An antibody Fv against a tail assembly chaperone

The starting design lies across a strand region of the target and the helix beside it. Light-chain Val31 makes a backbone hydrogen bond with target Ala27, while heavy-chain Pro112 and light-chain Trp97 rest on target Met28. Basic side chains from both chains reach toward the target's acidic residues.

Target, the tail assembly chaperone: MKTDIMERNWEEDWELVQKRSKVAWYAMRWEVPTDDQFCIEDEDGVDILTVWRGELPDEQVRNNTLFCALAHEALPYWMQKYKDEKARADAAEEQKEQFRKVLLGRAVGTAFAEDDEDDL

Starting design: VH: QVHLVQSGSELKKPGASVKVSCKASGYTFTNRPIKWVRQAPGQGLEWMGWINTNTGKPAYAQGFTGRFVFSLDTSVDTAFLEISSLKTEDTGIYYCATELDDSDSGSGRRGPELGVWGRGTLVTVSS VL: QSVLTQPPSASGTPGQSVNISCSGSSSIFYVSHVYWYQQLPGTAPKLLIYRNKHRLSGVPDRFSGSKSDTSASLAISGLRSEDEADYYCATQDLRTWDVLFGGGTKLTVL

Predicted complex (target, then binder):
Amino acid sequence: MKTDIMERNWEEDWELVQKRSKVAWYAMRWEVPTDDQFCIEDEDGVDILTVWRGELPDEQVRNNTLFCALAHEALPYWMQKYKDEKARADAAEEQKEQFRKVLLGRAVGTAFAEDDEDDL
Amino acid sequence: QVHLVQSGSELKKPGASVKVSCKASGYTFTNRPIKWVRQAPGQGLEWMGWINTNTGKPAYAQGFTGRFVFSLDTSVDTAFLEISSLKTEDTGIYYCATELDDSDSGSGRRGPELGVWGRGTLVTVSS
Amino acid sequence: QSVLTQPPSASGTPGQSVNISCSGSSSIFYVSHVYWYQQLPGTAPKLLIYRNKHRLSGVPDRFSGSKSDTSASLAISGLRSEDEADYYCATQDLRTWDVLFGGGTKLTVL
């Protein structure tokens, strides 16, 4: 696995997320005599994803299945949280900048007023 | 009809052993696991684990990895639960259960549900 | 994993409706099917509801199930005296694949 994180485009990621099946996703394991079978279903038992074990250990297939089911809800949640927190941070920075301008305006005005008093 | 018949109640002293049987009928025994559930007097249901009836491989829930043994005799379509070194806290009803198949559920899928249950075997451990 | 929490008791009079809740303490619950079992006094449990809302064949339609992200509910309408029983919710623990039972709810029909 590469250690570097590629730069992401939030809007492109969000668009792809919005194209997913927008129903509840339920992870499921079938207990069968010869082998475990894994899937993700909607509430009516219709397959959203079918998971084939291939050459991976059962534990890894289980973890991959759980990840996909949880990410279906978690990813858009955290993406929206990021967007909301960024908006809050940007608003706070704007407010801080406006306060700084007010303080700077007072300092400049005071200096001019002191000069005028010297002219008397 | 899928049916699970369990052996009769047992009265034992601490330190003894007991072997509970669960005989299946109405389906191909090796196609469905046998699952075991305990219920202490006045208490809720407690998952003990299951046994793969095709391979004979058991899987035990935490807390049941020592004195509890699941086994099979596929020649008579029967699963067994053996409890050794019985303690008074082992007193309870022991149920066997198995999955629904597609025709029982109407869903077209087998799931982890406990669709068919035996009547339970009461095991009483007292001095 | 987590614990499935049910109220220890519920009650109603004949003809009323009751709801029995089942709450999971883990985000894994959000992606788990819920199953409901009825245990009449002195008998083995029997499956009522599978996959959150689907009644097993032969279960009266006055029993219904629902699930949200954080909780599941068994609703019983038109209560009858024969509904007096213990009710258990259950899930498959997705980390271990063991069955996880709720603590049970004793329903009394007064």

Numbering runs sequentially along each chain, not by an antibody scheme. All structures and binding effects here are calculated, not measured. Each variant is built on and compared with the reference, the best design so far.

The first variant has arginine in place of heavy-chain Thr55, which grazes target Pro33, and serine in place of light-chain Val31, which sits on target Ala69 and Leu70. It comes out level in the prediction. Arg55 gains a salt bridge to target Asp35. Ser31 keeps the Ala27 bond but trades its packing for a hydrogen bond to the Ala69 backbone, so gains and losses may cancel.

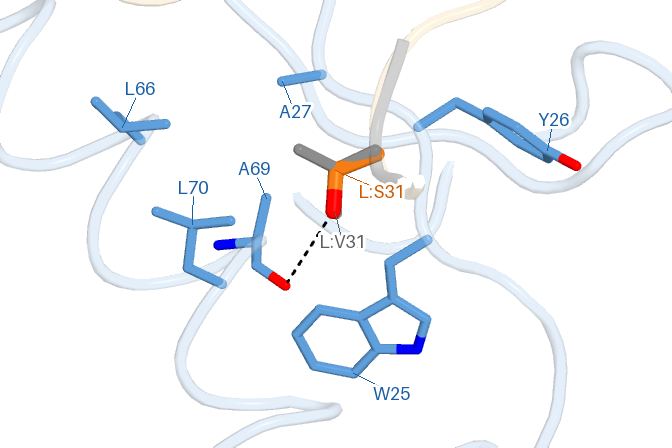
Serine in place of light-chain Val31 near target Ala27, Ala69 and Leu70, with the old side chain gray, the new one orange and target residues blue. Each close-up shows one of several predicted models, with close polar atoms joined by dashes; the text goes by what most predictions agree on, which may be fewer bonds.

Next comes tyrosine in place of heavy-chain Arg110, which brushes target Met28 and Trp30 through Pro33, with aspartate in place of light-chain Val31 against the helix. This variant is inferior by the score. It yields no reliable model of the complex. A carboxylate plausibly suits the nonpolar helix patch poorly, but either mutation could be responsible.

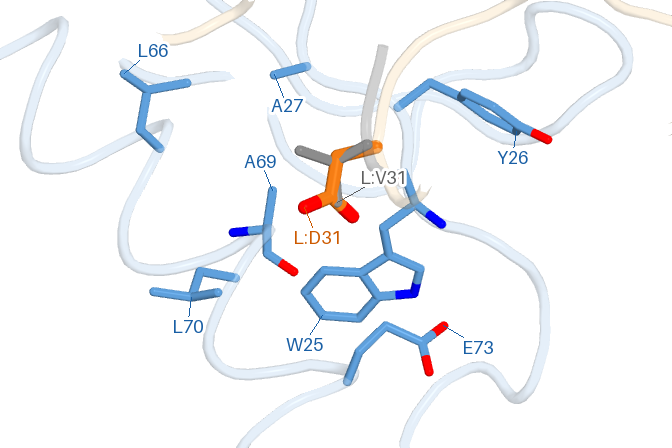
Aspartate in place of light-chain Val31, with target Ala27, Ala69, Leu70 and Glu73.

Proline in place of the same lightly contacting heavy-chain Arg110 is paired with glutamine in place of light-chain Arg51, which forms a salt bridge with target Glu41. The pair is expected to reduce affinity. The binding pose is too uncertain to read, though removing two positive charges opposite an acidic surface may matter.

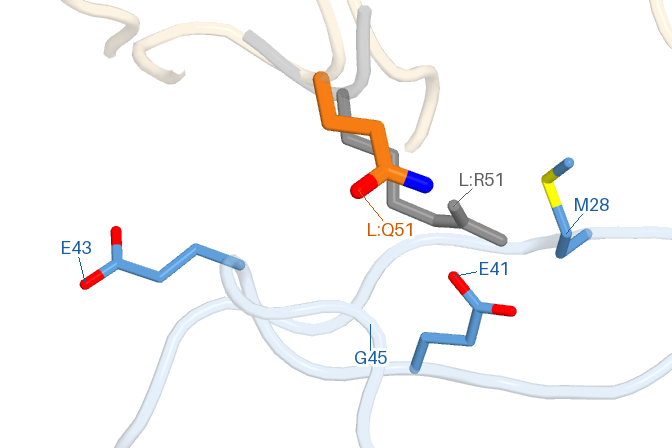
Glutamine in place of light-chain Arg51, with target Met28, Glu41, Glu43 and Gly45.

Lysine in place of heavy-chain Arg110, alone, again alters that glancing contact. The score is essentially unchanged. Lys110 lies against target Trp30, and its long, positive side chain probably stands in adequately for arginine.

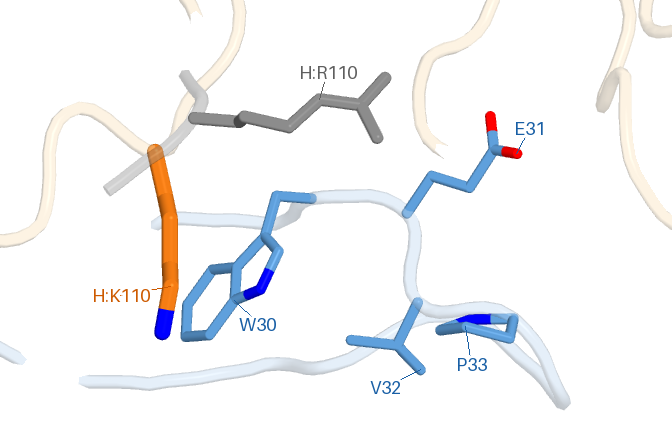
Lysine in place of heavy-chain Arg110, beside target Trp30, Glu31, Val32 and Pro33.

Another variant has serine in place of heavy-chain Gly106, which has no stable target contact, and phenylalanine in place of light-chain His33, which leans on target Tyr26 and hydrogen-bonds to Glu41. It comes out ahead in the prediction, and both mutations enter the reference. Phe33 gives up the hydrogen bond but packs against target Tyr26, Met28 and Glu41. Ser106 also lacks a stable contact, so the nonpolar ring is the likelier contributor, although it is not tested alone.

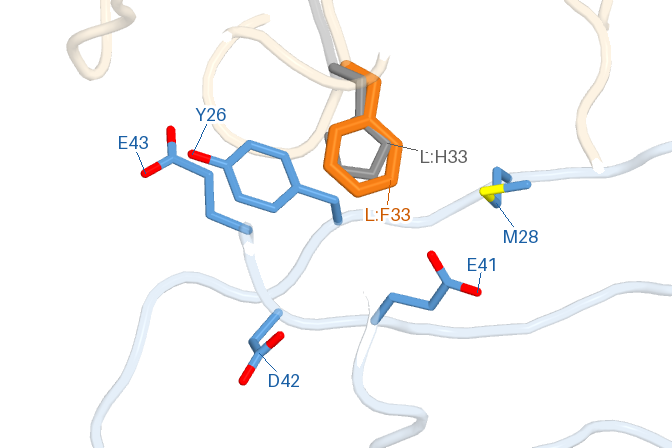
Phenylalanine in place of light-chain His33, among target Tyr26, Met28 and Glu41.

Tyrosine in place of light-chain Ser32, which only skims target Tyr26, comes with glutamine in place of light-chain Phe33 and its contacts to Tyr26, Met28 and Glu41. The prediction puts this variant behind. Tyr32 adds no real contact, Gln33 no longer packs on Glu41, and light-chain Asn52 loses its packing on Tyr26. A flexible amide probably covers this surface less well than a ring.

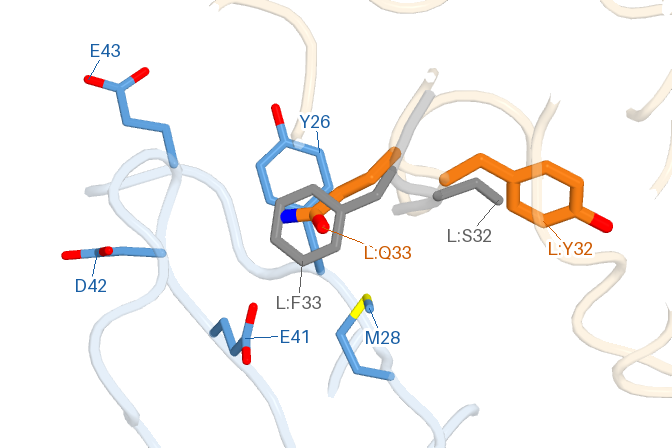
Glutamine in place of light-chain Phe33 and tyrosine in place of light-chain Ser32, near target Tyr26, Met28 and Glu41.

Light-chain Tyr30 contacts target Leu70 and Glu73, while light-chain Arg95 just reaches target Arg62. With arginine in place of Tyr30 and proline in place of Arg95, expected affinity stays about the same. Arg30 forms a salt bridge with Glu73 but gives up the Leu70 contacts, apparently an even trade. Pro95 remains peripheral.

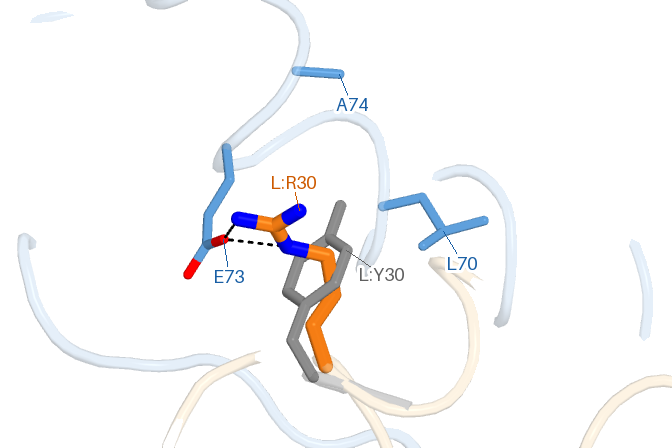
Arginine in place of light-chain Tyr30, beside target Leu70, Glu73 and Ala74.

The next variant has proline in place of heavy-chain Asn31, which rests on target Pro33, and alanine in place of light-chain Phe33, over target Tyr26, Met28 and Glu41. By the score it is inferior. Pro31 holds no lasting contact, and Ala33 scarcely reaches Tyr26. Taken with the glutamine result, this suggests the ring matters, though both tests include a second mutation.

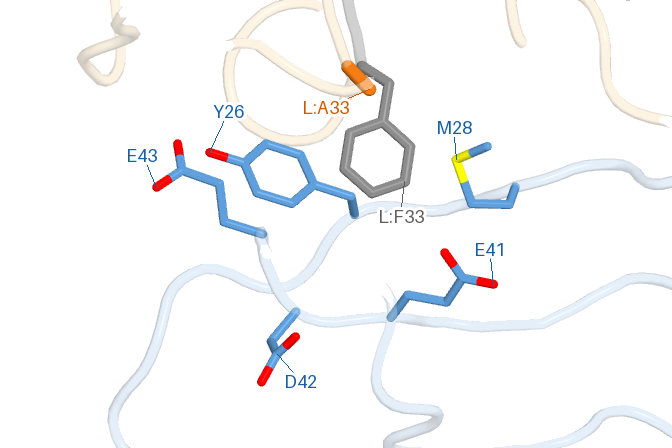
Alanine in place of light-chain Phe33, with target Tyr26, Met28 and Glu41.

Leucine in place of light-chain Val31, on target Ala69 and Leu70, is combined with threonine in place of light-chain Arg51, which touches target Met28 and pairs with Glu41. The variant ties with the reference in the prediction. Leu31 preserves the valine's contacts. Thr51 loses the salt bridge, but heavy-chain Arg110 now makes one to Glu41, which may compensate. The earlier glutamine variant lacked this backup arginine.

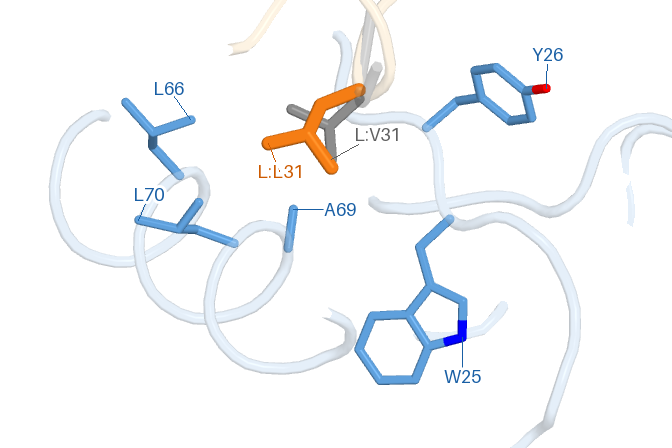
Leucine in place of light-chain Val31, near target Leu66, Ala69 and Leu70.

Now tyrosine in place of heavy-chain Pro33, which sits on target Glu31, accompanies methionine in place of light-chain Val31 at the helix. Together they are expected to enhance affinity, and this becomes the reference. Tyr33 spans target Glu31 and Pro33 and hydrogen-bonds to Asp36, while heavy-chain Lys35 gains a salt bridge to Glu31. Met31 repeats the valine's contacts. The tyrosine's longer reach is the more visible explanation, but the two effects cannot be separated.

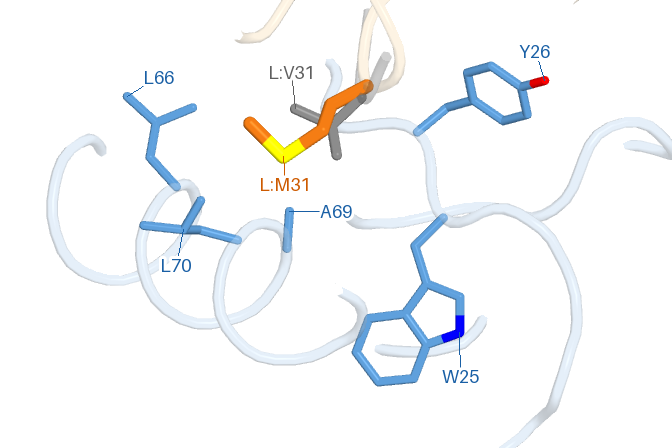
Methionine in place of light-chain Val31, near target Leu66, Ala69 and Leu70.

Arginine in place of light-chain Tyr30, which now rests on target Glu73, is then tried alone. It is neither superior nor inferior by the score. The salt bridge to Glu73 forms again, and is seemingly worth about as much as the packing it replaces.

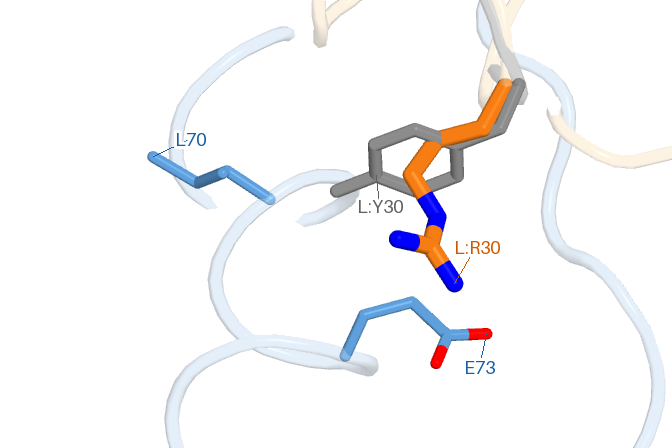
Arginine in place of light-chain Tyr30, with target Leu70 and Glu73.

Histidine in place of heavy-chain Asn54, against target Pro33, comes with phenylalanine in place of light-chain Tyr35, which grazes target Met28. Little changes in predicted affinity. His54 extends to target Thr34, and Phe35 has no persistent contact. These shifts are probably too marginal to register.

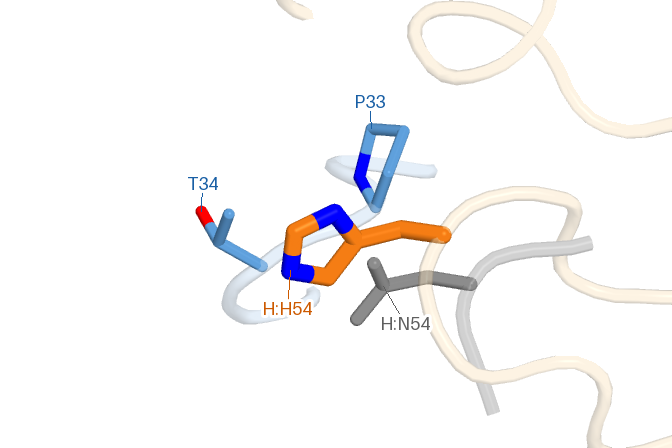
Histidine in place of heavy-chain Asn54, beside target Pro33 and Thr34.

Leucine in place of light-chain Gln92 removes a side chain that hydrogen-bonds to the backbone of target Arg29. This single mutation is superior by the score and joins the reference. Leu92 packs against target Met28, and covering that nonpolar side chain likely outweighs the lost bond. Heavy-chain contacts shift too: Tyr33 now bonds to the backbone of target Val32 and Asp36, and Arg109 loses its salt bridge to Glu41.

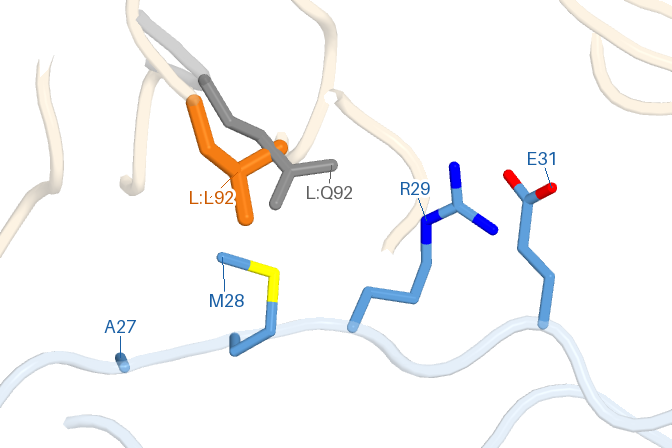
Leucine in place of light-chain Gln92, with target Ala27, Met28, Arg29 and Glu31.

Phenylalanine in place of light-chain Ile28 changes a residue that by now has no consistent target contact. The prediction leaves it even with the reference. Phe28 does reach target Leu66, and the contacts do not explain why this brings no gain.

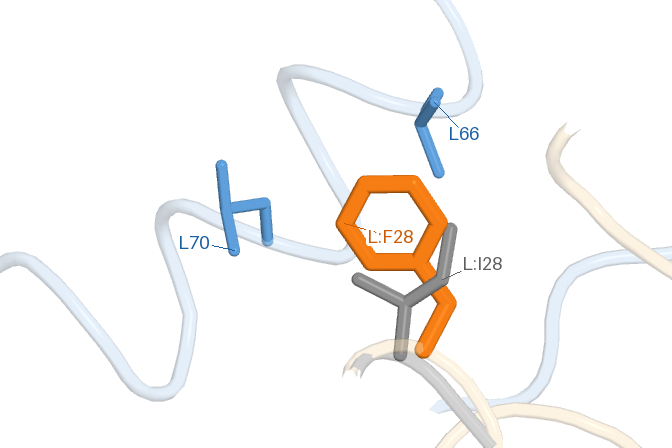
Phenylalanine in place of light-chain Ile28, near target Leu66 and Leu70.

The best design overall carries heavy-chain Tyr33 and Ser106 with light-chain Met31, Phe33 and Leu92. It comes out far ahead of the start in the prediction, although its modelled interface is only moderately certain.

Final design: VH: QVHLVQSGSELKKPGASVKVSCKASGYTFTNRYIKWVRQAPGQGLEWMGWINTNTGKPAYAQGFTGRFVFSLDTSVDTAFLEISSLKTEDTGIYYCATELDDSDSSSGRRGPELGVWGRGTLVTVSS VL: QSVLTQPPSASGTPGQSVNISCSGSSSIFYMSFVYWYQQLPGTAPKLLIYRNKHRLSGVPDRFSGSKSDTSASLAISGLRSEDEADYYCATLDLRTWDVLFGGGTKLTVL

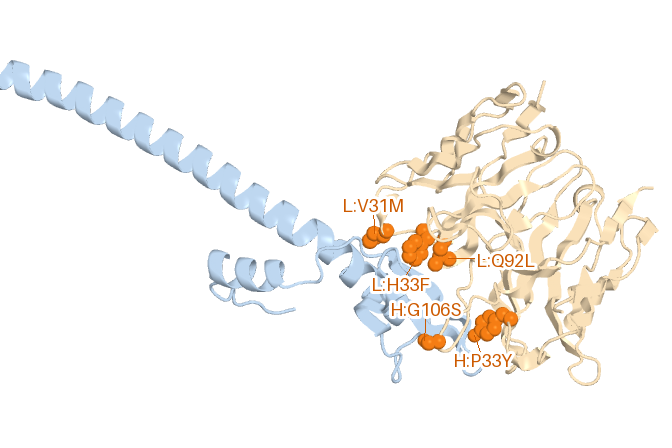
The final complex, with the target pale blue, the binder pale orange and side chains that differ from the start as orange spheres.

The predictions favor nonpolar cover for target Tyr26 and Met28: an aromatic ring at light-chain 33 and leucine at light-chain 92, the one gain traced to a single mutation. Light-chain Trp97 and heavy-chain Pro112 also gather on Met28. At light-chain 31, the models keep the backbone bond to target Ala27 with valine, leucine, methionine or even serine. Methionine there and tyrosine at heavy-chain 33, reaching across target Glu31, Val32 and Asp36, are favored as a pair.

Around this core, the predictions favor a long basic side chain at heavy-chain 110 and a positive partner for target Glu41, while new salt bridges to target Asp35 or Glu73 bring no net gain. They argue against small or polar residues at light-chain 33, aspartate at light-chain 31, and tyrosine or proline at heavy-chain 110, though each of those warnings rests on variants with two mutations.